Mutating a nanobody against the HicA toxin

The target is HicA, the toxin of a toxin-antitoxin system from Actinomycetes.

Target sequence: MPPRHPNKEIREVLKEAEEQGWRVEPPKGRYWSIWCPCEDRHKSTIKISPSNPNYVRELRKKLNRETCWKEVS

Starting nanobody, numbered sequentially like the target: QVQLQESGGGLVQAGGSLRLSCKASGIILSTYATTWYRQAPGKERELVALIGLSGTARTVDSVKGRFTISRDNVQNTVYLEMNNLKPEDTAVYYCNAANYYDRANYWGQGTQVTVSS

Predicted starting complex, target first:
Amino acid sequence: MPPRHPNKEIREVLKEAEEQGWRVEPPKGRYWSIWCPCEDRHKSTIKISPSNPNYVRELRKKLNRETCWKEVS
Amino acid sequence: QVQLQESGGGLVQAGGSLRLSCKASGIILSTYATTWYRQAPGKERELVALIGLSGTARTVDSVKGRFTISRDNVQNTVYLEMNNLKPEDTAVYYCNAANYYDRANYWGQGTQVTVSS
């Protein structure tokens, strides 16, 4: 099984954010910024090129735990 | 004034079908991500299905193959088609519409679905 490409996993998260109504800002420096539509206006930052192979899995757990992120498989 | 109104709930026997509707006024649903949630008594509200801004439909694993979310832009309505219903699907079903750019996160009042064995 080939390893997943980190940029592809990041693009999937960004696409999911757009689909569920988040604001996705163009990157400044080495981070994307996304903003939730909920009243709390949660902001999350996403590394453009993470070195940790578990980065996206941990990112999704954090989004789901700390924001109004809608995790749908 | 924005309103989301769910309808189409009721009592149905296991194996049966219902179609829920979420009709919106004051907004155009095709510019929102629309989500169905459900909440059974004593349980946390849980995500069921989402139709995204591009119209891509997704459902959670527990209802995959049985529930379908769709949108009718002419009627400004999002549907949840529920087939092969089970007693564990019993809950109040809520629709939610969200879009950051309209500063919007709207909820309906809910519609009861009761599935008897």

Every structure and every effect on binding described here comes from computation rather than experiment.

The first mutant is T35D. Thr35, in the nanobody's CDR1, hydrogen-bonds to the target's Lys70 and rests against it. T35D is expected to weaken binding, so the starting design stays. The model cannot place this mutant reliably on the target. Aspartate looks like a natural partner for lysine, but the site may need threonine's particular shape and neutral hydroxyl.

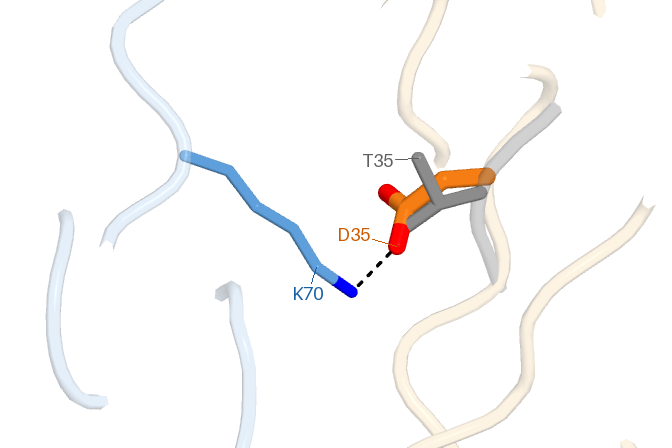
T35D beside target Lys70, with the old side chain in gray, the new one in orange and target residues in blue. In every panel, a dashed line is a polar contact in that particular model; the discussion ignores those that don't recur across predictions.

Next come S54K, R58Q, Y100R and R103S. In CDR2, Ser54 hydrogen-bonds to target Glu19, and Arg58 forms a salt bridge with target Glu16. In CDR3, Tyr100 makes a backbone hydrogen bond with target Gly21 and lies against Trp22, Arg23, Trp35 and Pro37, while Arg103 sits near the target's like-charged Arg41. This binder is predicted to bind far more weakly than the starting design, and no dependable complex emerges. Any relief from removing Arg103 is probably outweighed by giving up the salt bridge and the aromatic ring.

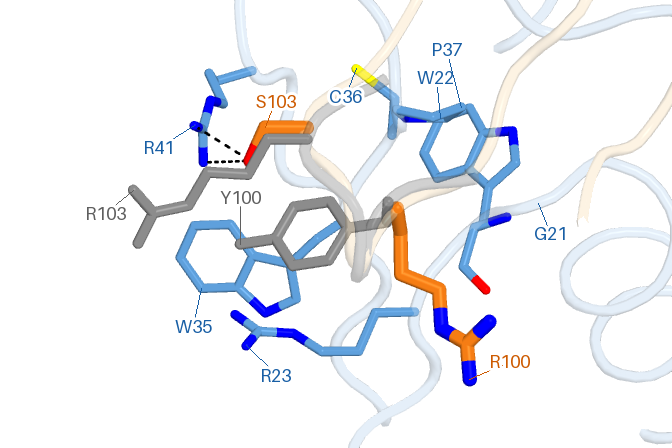
Y100R and R103S, with target residues including Trp22, Arg23, Trp35 and Arg41.

Another mutant combines A33V, S54G, A98T and Y100N. Ala33 in CDR1 touches target Gln20, Ala98 in CDR3 touches target Pro37, and Ser54 and Tyr100 hold the contacts just described. In terms of predicted binding, this is a long step backward. The binding geometry is uncertain. Larger residues may crowd the alanine sites, and asparagine cannot cover tyrosine's surface, but the effects cannot be separated.

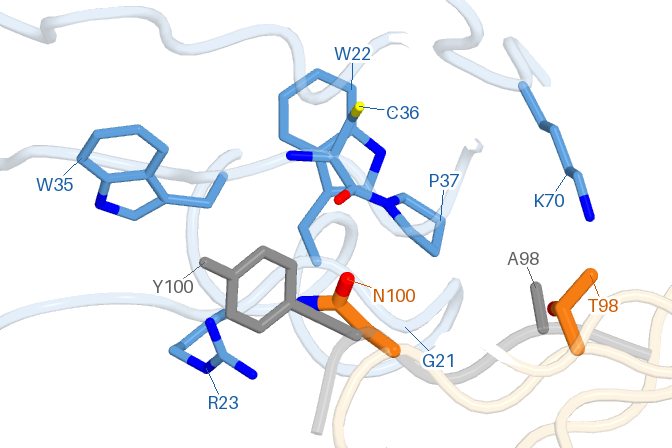
Y100N and A98T, with target residues including Trp22, Trp35 and Pro37.

T59Y and N105D are tested together. Thr59 in CDR2 only grazes Val72 and Ser73 at the target's C-terminus, and Asn105 in CDR3 leans on target Cys38. The pair is a predicted gain for binding and becomes the best design so far. Tyr59 makes a backbone-to-backbone hydrogen bond with target Ser73, and Asp105 keeps the Cys38 contact. The new bond may help secure the target's tail, though it does not use the tyrosine ring, and neither mutation can be credited alone.

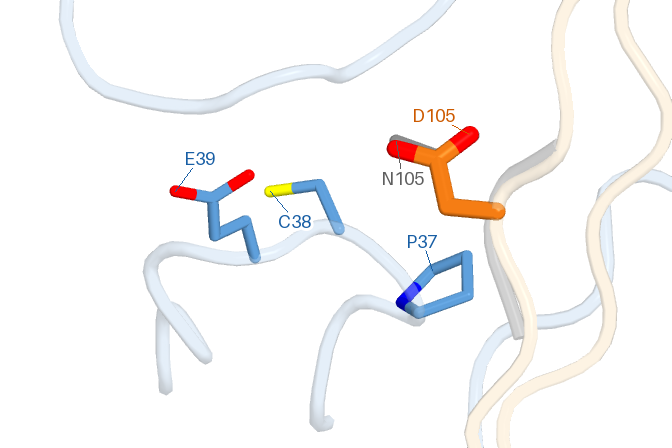
N105D beside target Pro37, Cys38 and Glu39.

N96E changes a CDR3 asparagine that hydrogen-bonds to target Lys70. The binder ends up with about the same predicted binding as before, and the mutation is not kept. Glu96 forms a salt bridge with the lysine, while the nanobody's Tyr100 loses touch with target Trp22. That loss, or the cost of stripping water from a charge, may cancel the benefit.

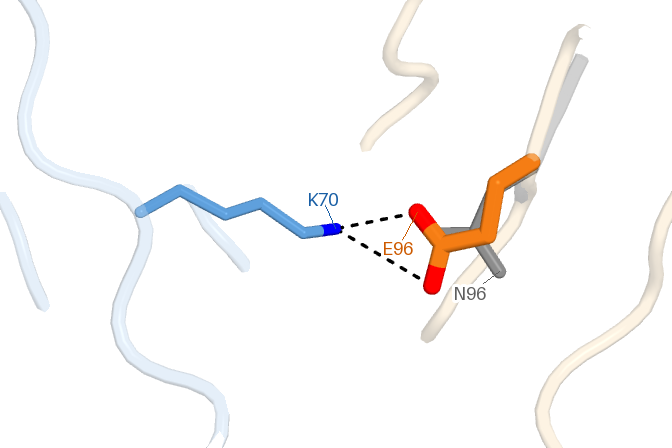
N96E beside target Lys70.

T35V, L50I, S54V and D105A follow. Thr35 and Ser54 hydrogen-bond to target Lys70 and Glu19 respectively, Leu50 in CDR2 lies against target Gln20 and Lys70, and Asp105 touches target Cys38. The set is expected to weaken binding greatly. Val35 still touches Lys70 but cannot hydrogen-bond to it, Ile50 reaches only Gln20, Val54 loses serine's side-chain bond, and Ala105 has no lasting contact.

Elsewhere, the nanobody's Asn96 lets go of Lys70, Leu53 loses its backbone-to-backbone bond with Glu19, and Tyr100 leaves Trp22. Valine is close to threonine in shape, so this looks like the cost of removing polar partners from charged target residues, though the blame may be shared.

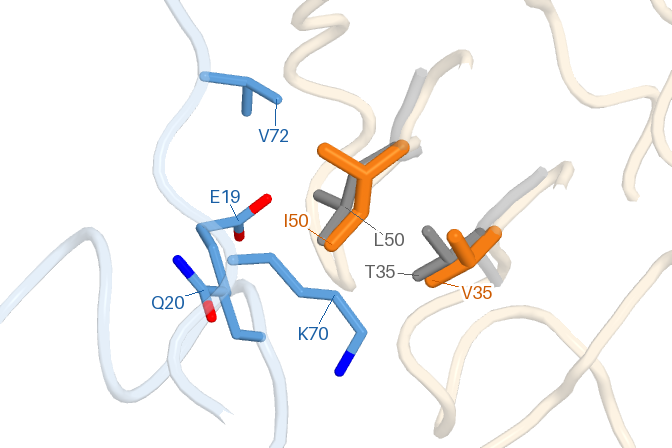
L50I and T35V, with target Glu19, Gln20, Lys70 and Val72.

L53I alters a CDR2 residue that hydrogen-bonds to target Glu19 through its backbone. This binder is predicted to bind about as strongly as the best design so far, and is set aside. Ile53 keeps those bonds, although the nanobody's Asp105 slips off target Cys38. A contact made by the main chain plausibly tolerates a swap between such similar side chains.

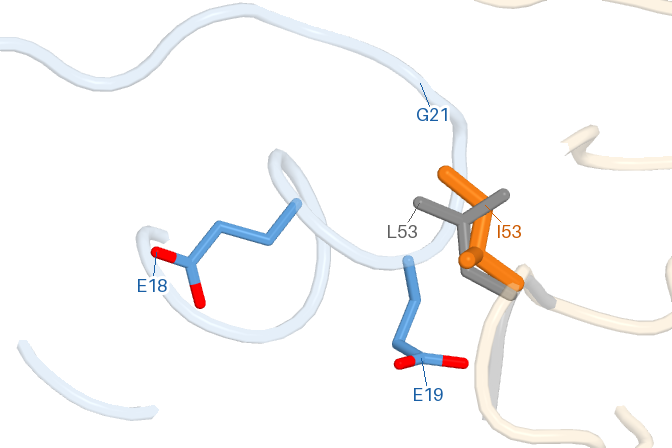
L53I beside target Glu18, Glu19 and Gly21.

The next mutant carries A33L, Y59L, N96D and N99V. Ala33 touches target Gln20, Tyr59 bonds to the backbone of target Ser73, Asn96 bonds to target Lys70, and Asn99 in CDR3 skims target Gly21 and Pro37. For predicted binding, this is a large step down from the best design so far. The model finds no convincing arrangement of the complex. Leucine may be too bulky at position 33, but the other mutations could matter as well.

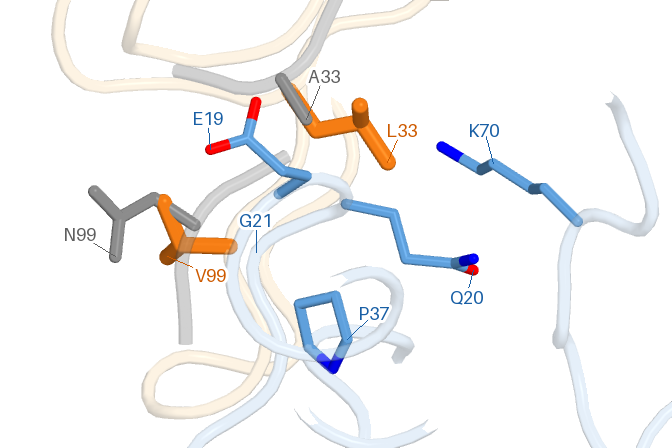
A33L and N99V laid onto the earlier design's pose, with target residues including Gln20, Gly21 and Pro37.

T35Y returns to the threonine that hydrogen-bonds to target Lys70. It is a heavy predicted loss for binding, with no trustworthy placement on the target. Tyrosine has a hydroxyl too, but carries it at the far end of a large ring. Together with the aspartate result, this suggests the site wants a compact, uncharged hydrogen-bonding residue.

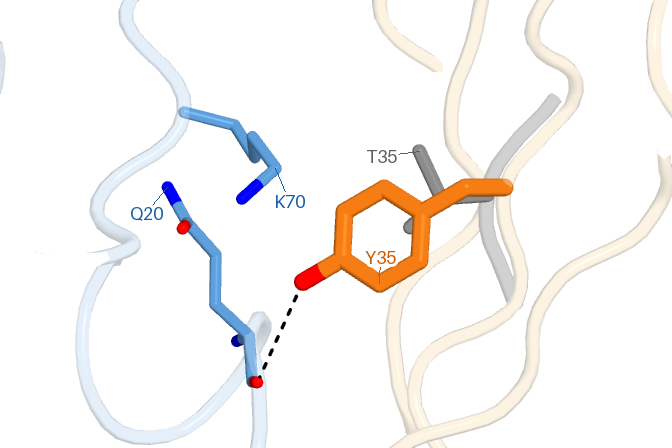
T35Y beside target Gln20 and Lys70.

Now I28T, L53I, Y59E and Y101S are combined. Ile28 in CDR1 has no persistent contact, Leu53 and Tyr59 make backbone bonds to target Glu19 and Ser73 respectively, and Tyr101 in CDR3 rests on target Arg23. With this set, the binder ends up binding better in the prediction, and all four mutations are carried forward.

Ile53 keeps its bonds, Thr28 and Ser101 make no steady contact, and Glu59 gives up the Ser73 bond and merely brushes target Val72. The nanobody's Leu50 also loses target Gln20. These contacts do not explain the gain, and L53I alone was neutral. Evidently the design can do without tyrosine at 59 and 101.

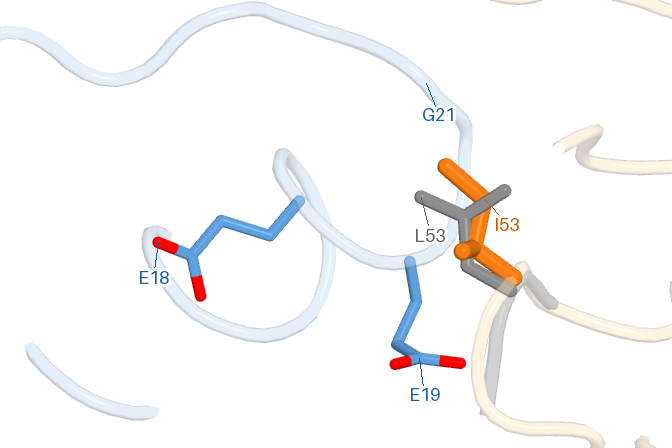
L53I in this combination, beside target Glu18, Glu19 and Gly21.

A33Y replaces the alanine that sits against target Gln20. It is expected to weaken binding sharply, and the model no longer settles on a complex. This single mutation suggests there is little spare room here, which also fits the earlier mutants containing valine or leucine at this position.

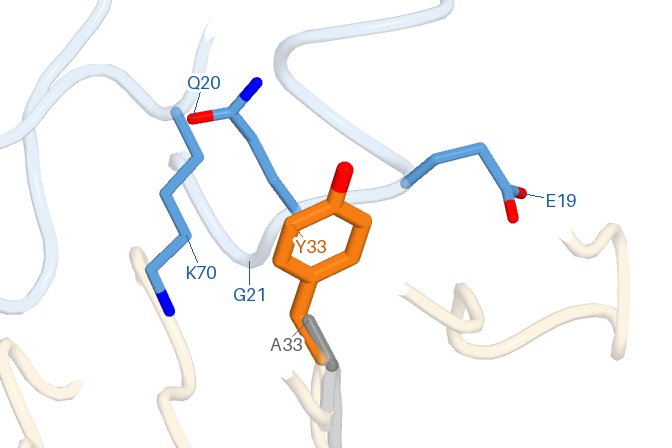
A33Y laid onto the earlier design's pose, with target Glu19, Gln20, Gly21 and Lys70.

S54K, E59V, A98W and A104W come next. Ser54 bonds to target Glu19, Glu59 brushes target Val72, Ala98 touches target Pro37, and Ala104 in CDR3 just reaches that same proline. This binder is predicted to bind much more weakly than the best design so far, and its position on the target is unclear. The tryptophans may not fit around Pro37, and lysine may be too long to replace serine despite its complementary charge.

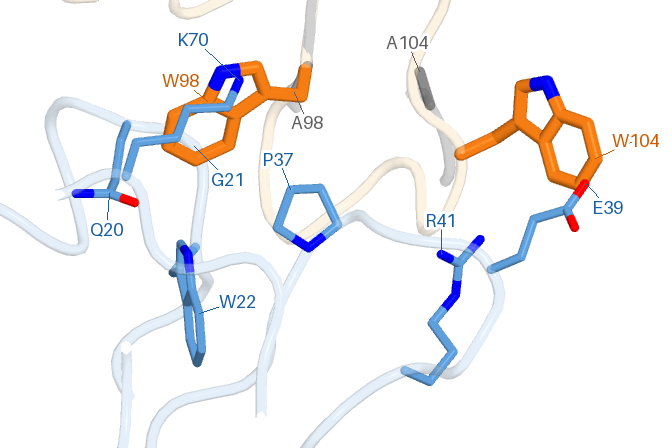
A98W and A104W laid onto the earlier design's pose, with target residues including Pro37, Glu39 and Arg41.

Another mutant brings I53V, T56V, R58L and Y100V. Ile53 bonds to target Glu19, which Thr56 in CDR2 grazes. Arg58 pairs with target Glu16 and by now also hydrogen-bonds to the backbone of target Val72, while Tyr100 covers the target's patch around Trp35. In terms of predicted binding, this is a major setback, with no reliable complex to inspect. Leucine cannot make arginine's polar bonds and valine lacks tyrosine's reach, so these are the likeliest causes.

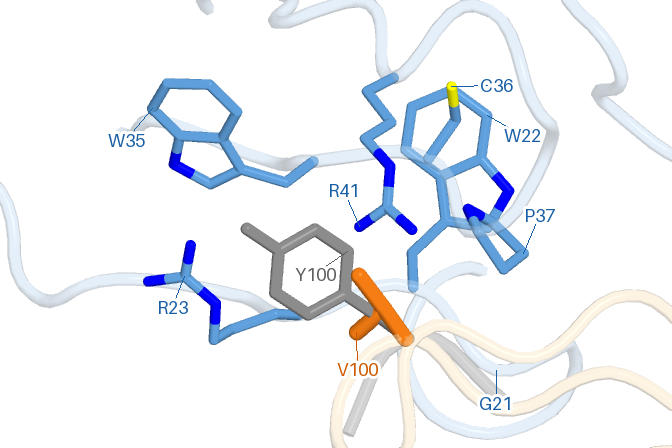
Y100V, with target residues including Gly21, Trp22, Arg23, Trp35 and Pro37.

A104R changes the alanine that makes only glancing contact with target Pro37. It is a predicted gain for binding and becomes the best design so far. Arg104 lies along target Glu39, forms a salt bridge with it, and makes a backbone-to-backbone hydrogen bond with Pro37. The nanobody's Tyr100 loses its contacts with target Trp22 and Pro37, but the trade appears worthwhile. The long, positive side chain probably helps by reaching an acid that alanine could not.

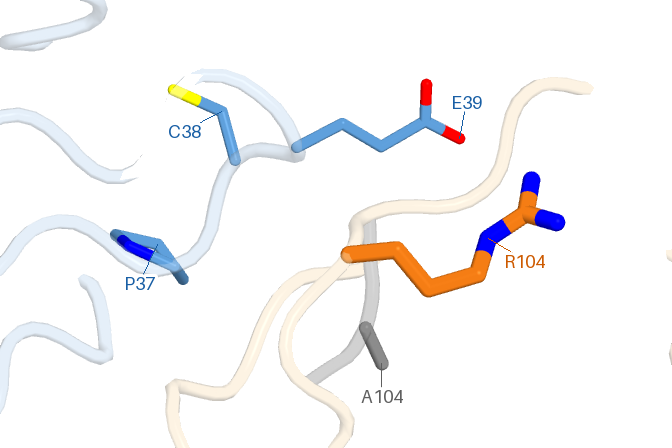
A104R beside target Pro37, Cys38 and Glu39.

T35G, L50V, E59D and N96F are then applied together. Thr35, Leu50 and Asn96 all contact target Lys70, and Glu59 lightly touches target Val72. Here the binder ends up far worse in predicted binding, without a credible docked structure. Glycine and phenylalanine have no side-chain groups to hydrogen-bond with the lysine, and valine is shorter than leucine, so the site around Lys70 probably comes apart.

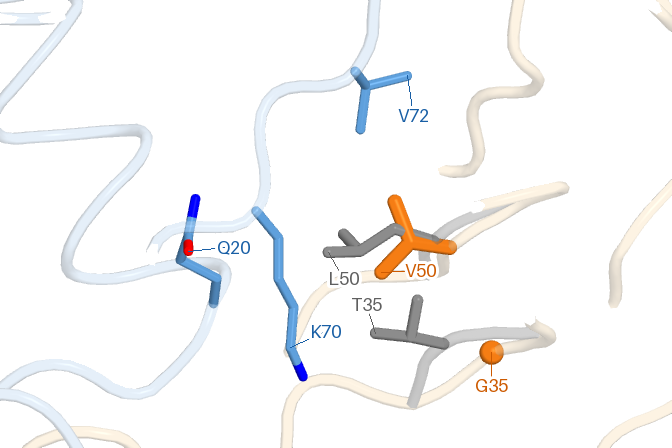
L50V and T35G laid onto the earlier design's pose, with target Gln20, Lys70 and Val72.

The next set is L50T, S54D, Y100H and R103S. Leu50 rests on target Lys70, Ser54 bonds to target Glu19, Tyr100 lies against target Arg23 and Trp35, and Arg103 remains near target Arg41. These mutations are expected to weaken binding severely, and the model cannot position the binder with confidence. Asp54 would put a negative charge beside Glu19, and the smaller residues at 50 and 100 may leave gaps. Whether R103S alone would help remains unknown.

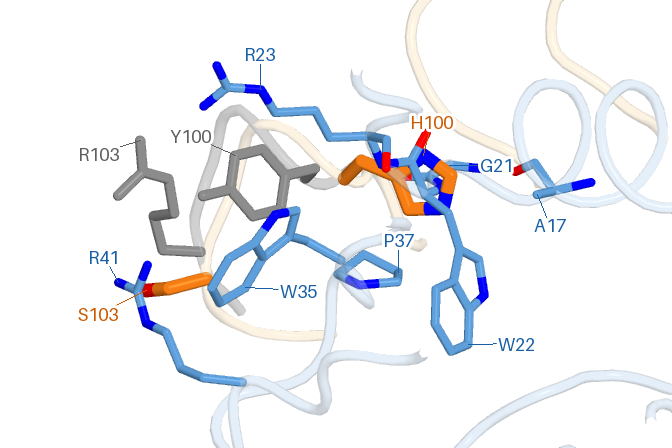
Y100H and R103S laid onto the earlier design's pose, with target residues including Arg23, Trp35 and Arg41.

I53R, S54D, N99E and R104N make up another mutant. Ile53 and Ser54 both bond to target Glu19, Asn99 skims target Gly21 and Pro37, and Arg104 pairs with target Glu39. This binder is predicted to bind far more weakly than the best design so far and is dropped. Its binding geometry is unresolved. Losing the Glu39 salt bridge while setting an acid against Glu19 is a plausible explanation.

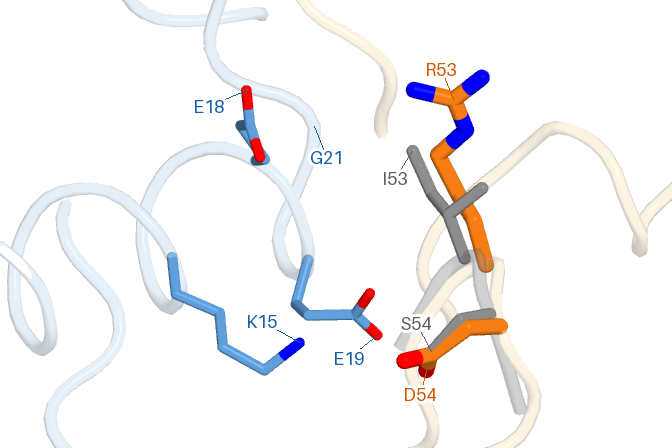
I53R and S54D laid onto the earlier design's pose, with target Lys15, Glu18, Glu19 and Gly21.

The best design overall is the one completed by A104R. It differs from the start by I28T, L53I, T59E, Y101S, A104R and N105D, has a confidently modelled interface, and is predicted to bind far better.

Final nanobody: QVQLQESGGGLVQAGGSLRLSCKASGITLSTYATTWYRQAPGKERELVALIGISGTAREVDSVKGRFTISRDNVQNTVYLEMNNLKPEDTAVYYCNAANYSDRRDYWGQGTQVTVSS

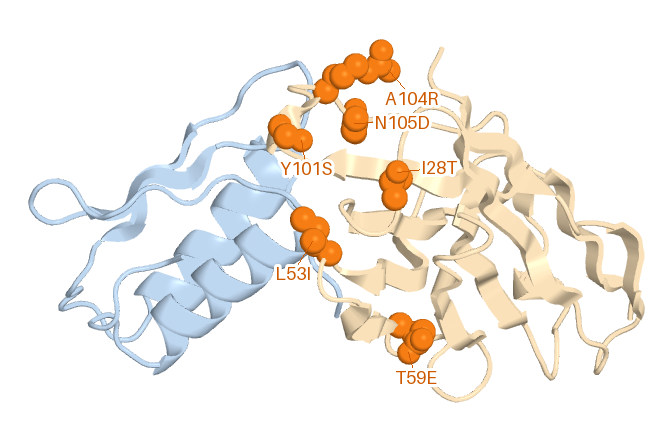
The final complex, with the target in pale blue, the binder in pale orange and the side chains that differ from the start as orange spheres.

The predictions favor a binder that surrounds the target's Lys70, with threonine at 35 and asparagine or glutamate at 96 as polar partners, and leucines at 47 and 50 alongside. They favor leucine or isoleucine at 53 and serine at 54 for target Glu19, and arginines at 58 and 104 for target Glu16 and Glu39. Tyr100 supplies an aromatic surface against target Arg23 and Trp35, and framework Asp61 holds target Ser73 through its backbone. Small alanines suit position 33, against target Gln20, and probably position 98, against target Pro37. Positions 28, 59 and 101 can take polar residues that make little contact.

The clearest things to avoid are a bulky residue at 33 and an acid or a large ring at 35. Every mutant that replaced Leu50, Ser54, Arg58 or Tyr100 is also predicted to bind far worse, although these were only changed in combinations. The predictions favor keeping that core and adding contacts at its edge, as Arg104 does with the target's Glu39.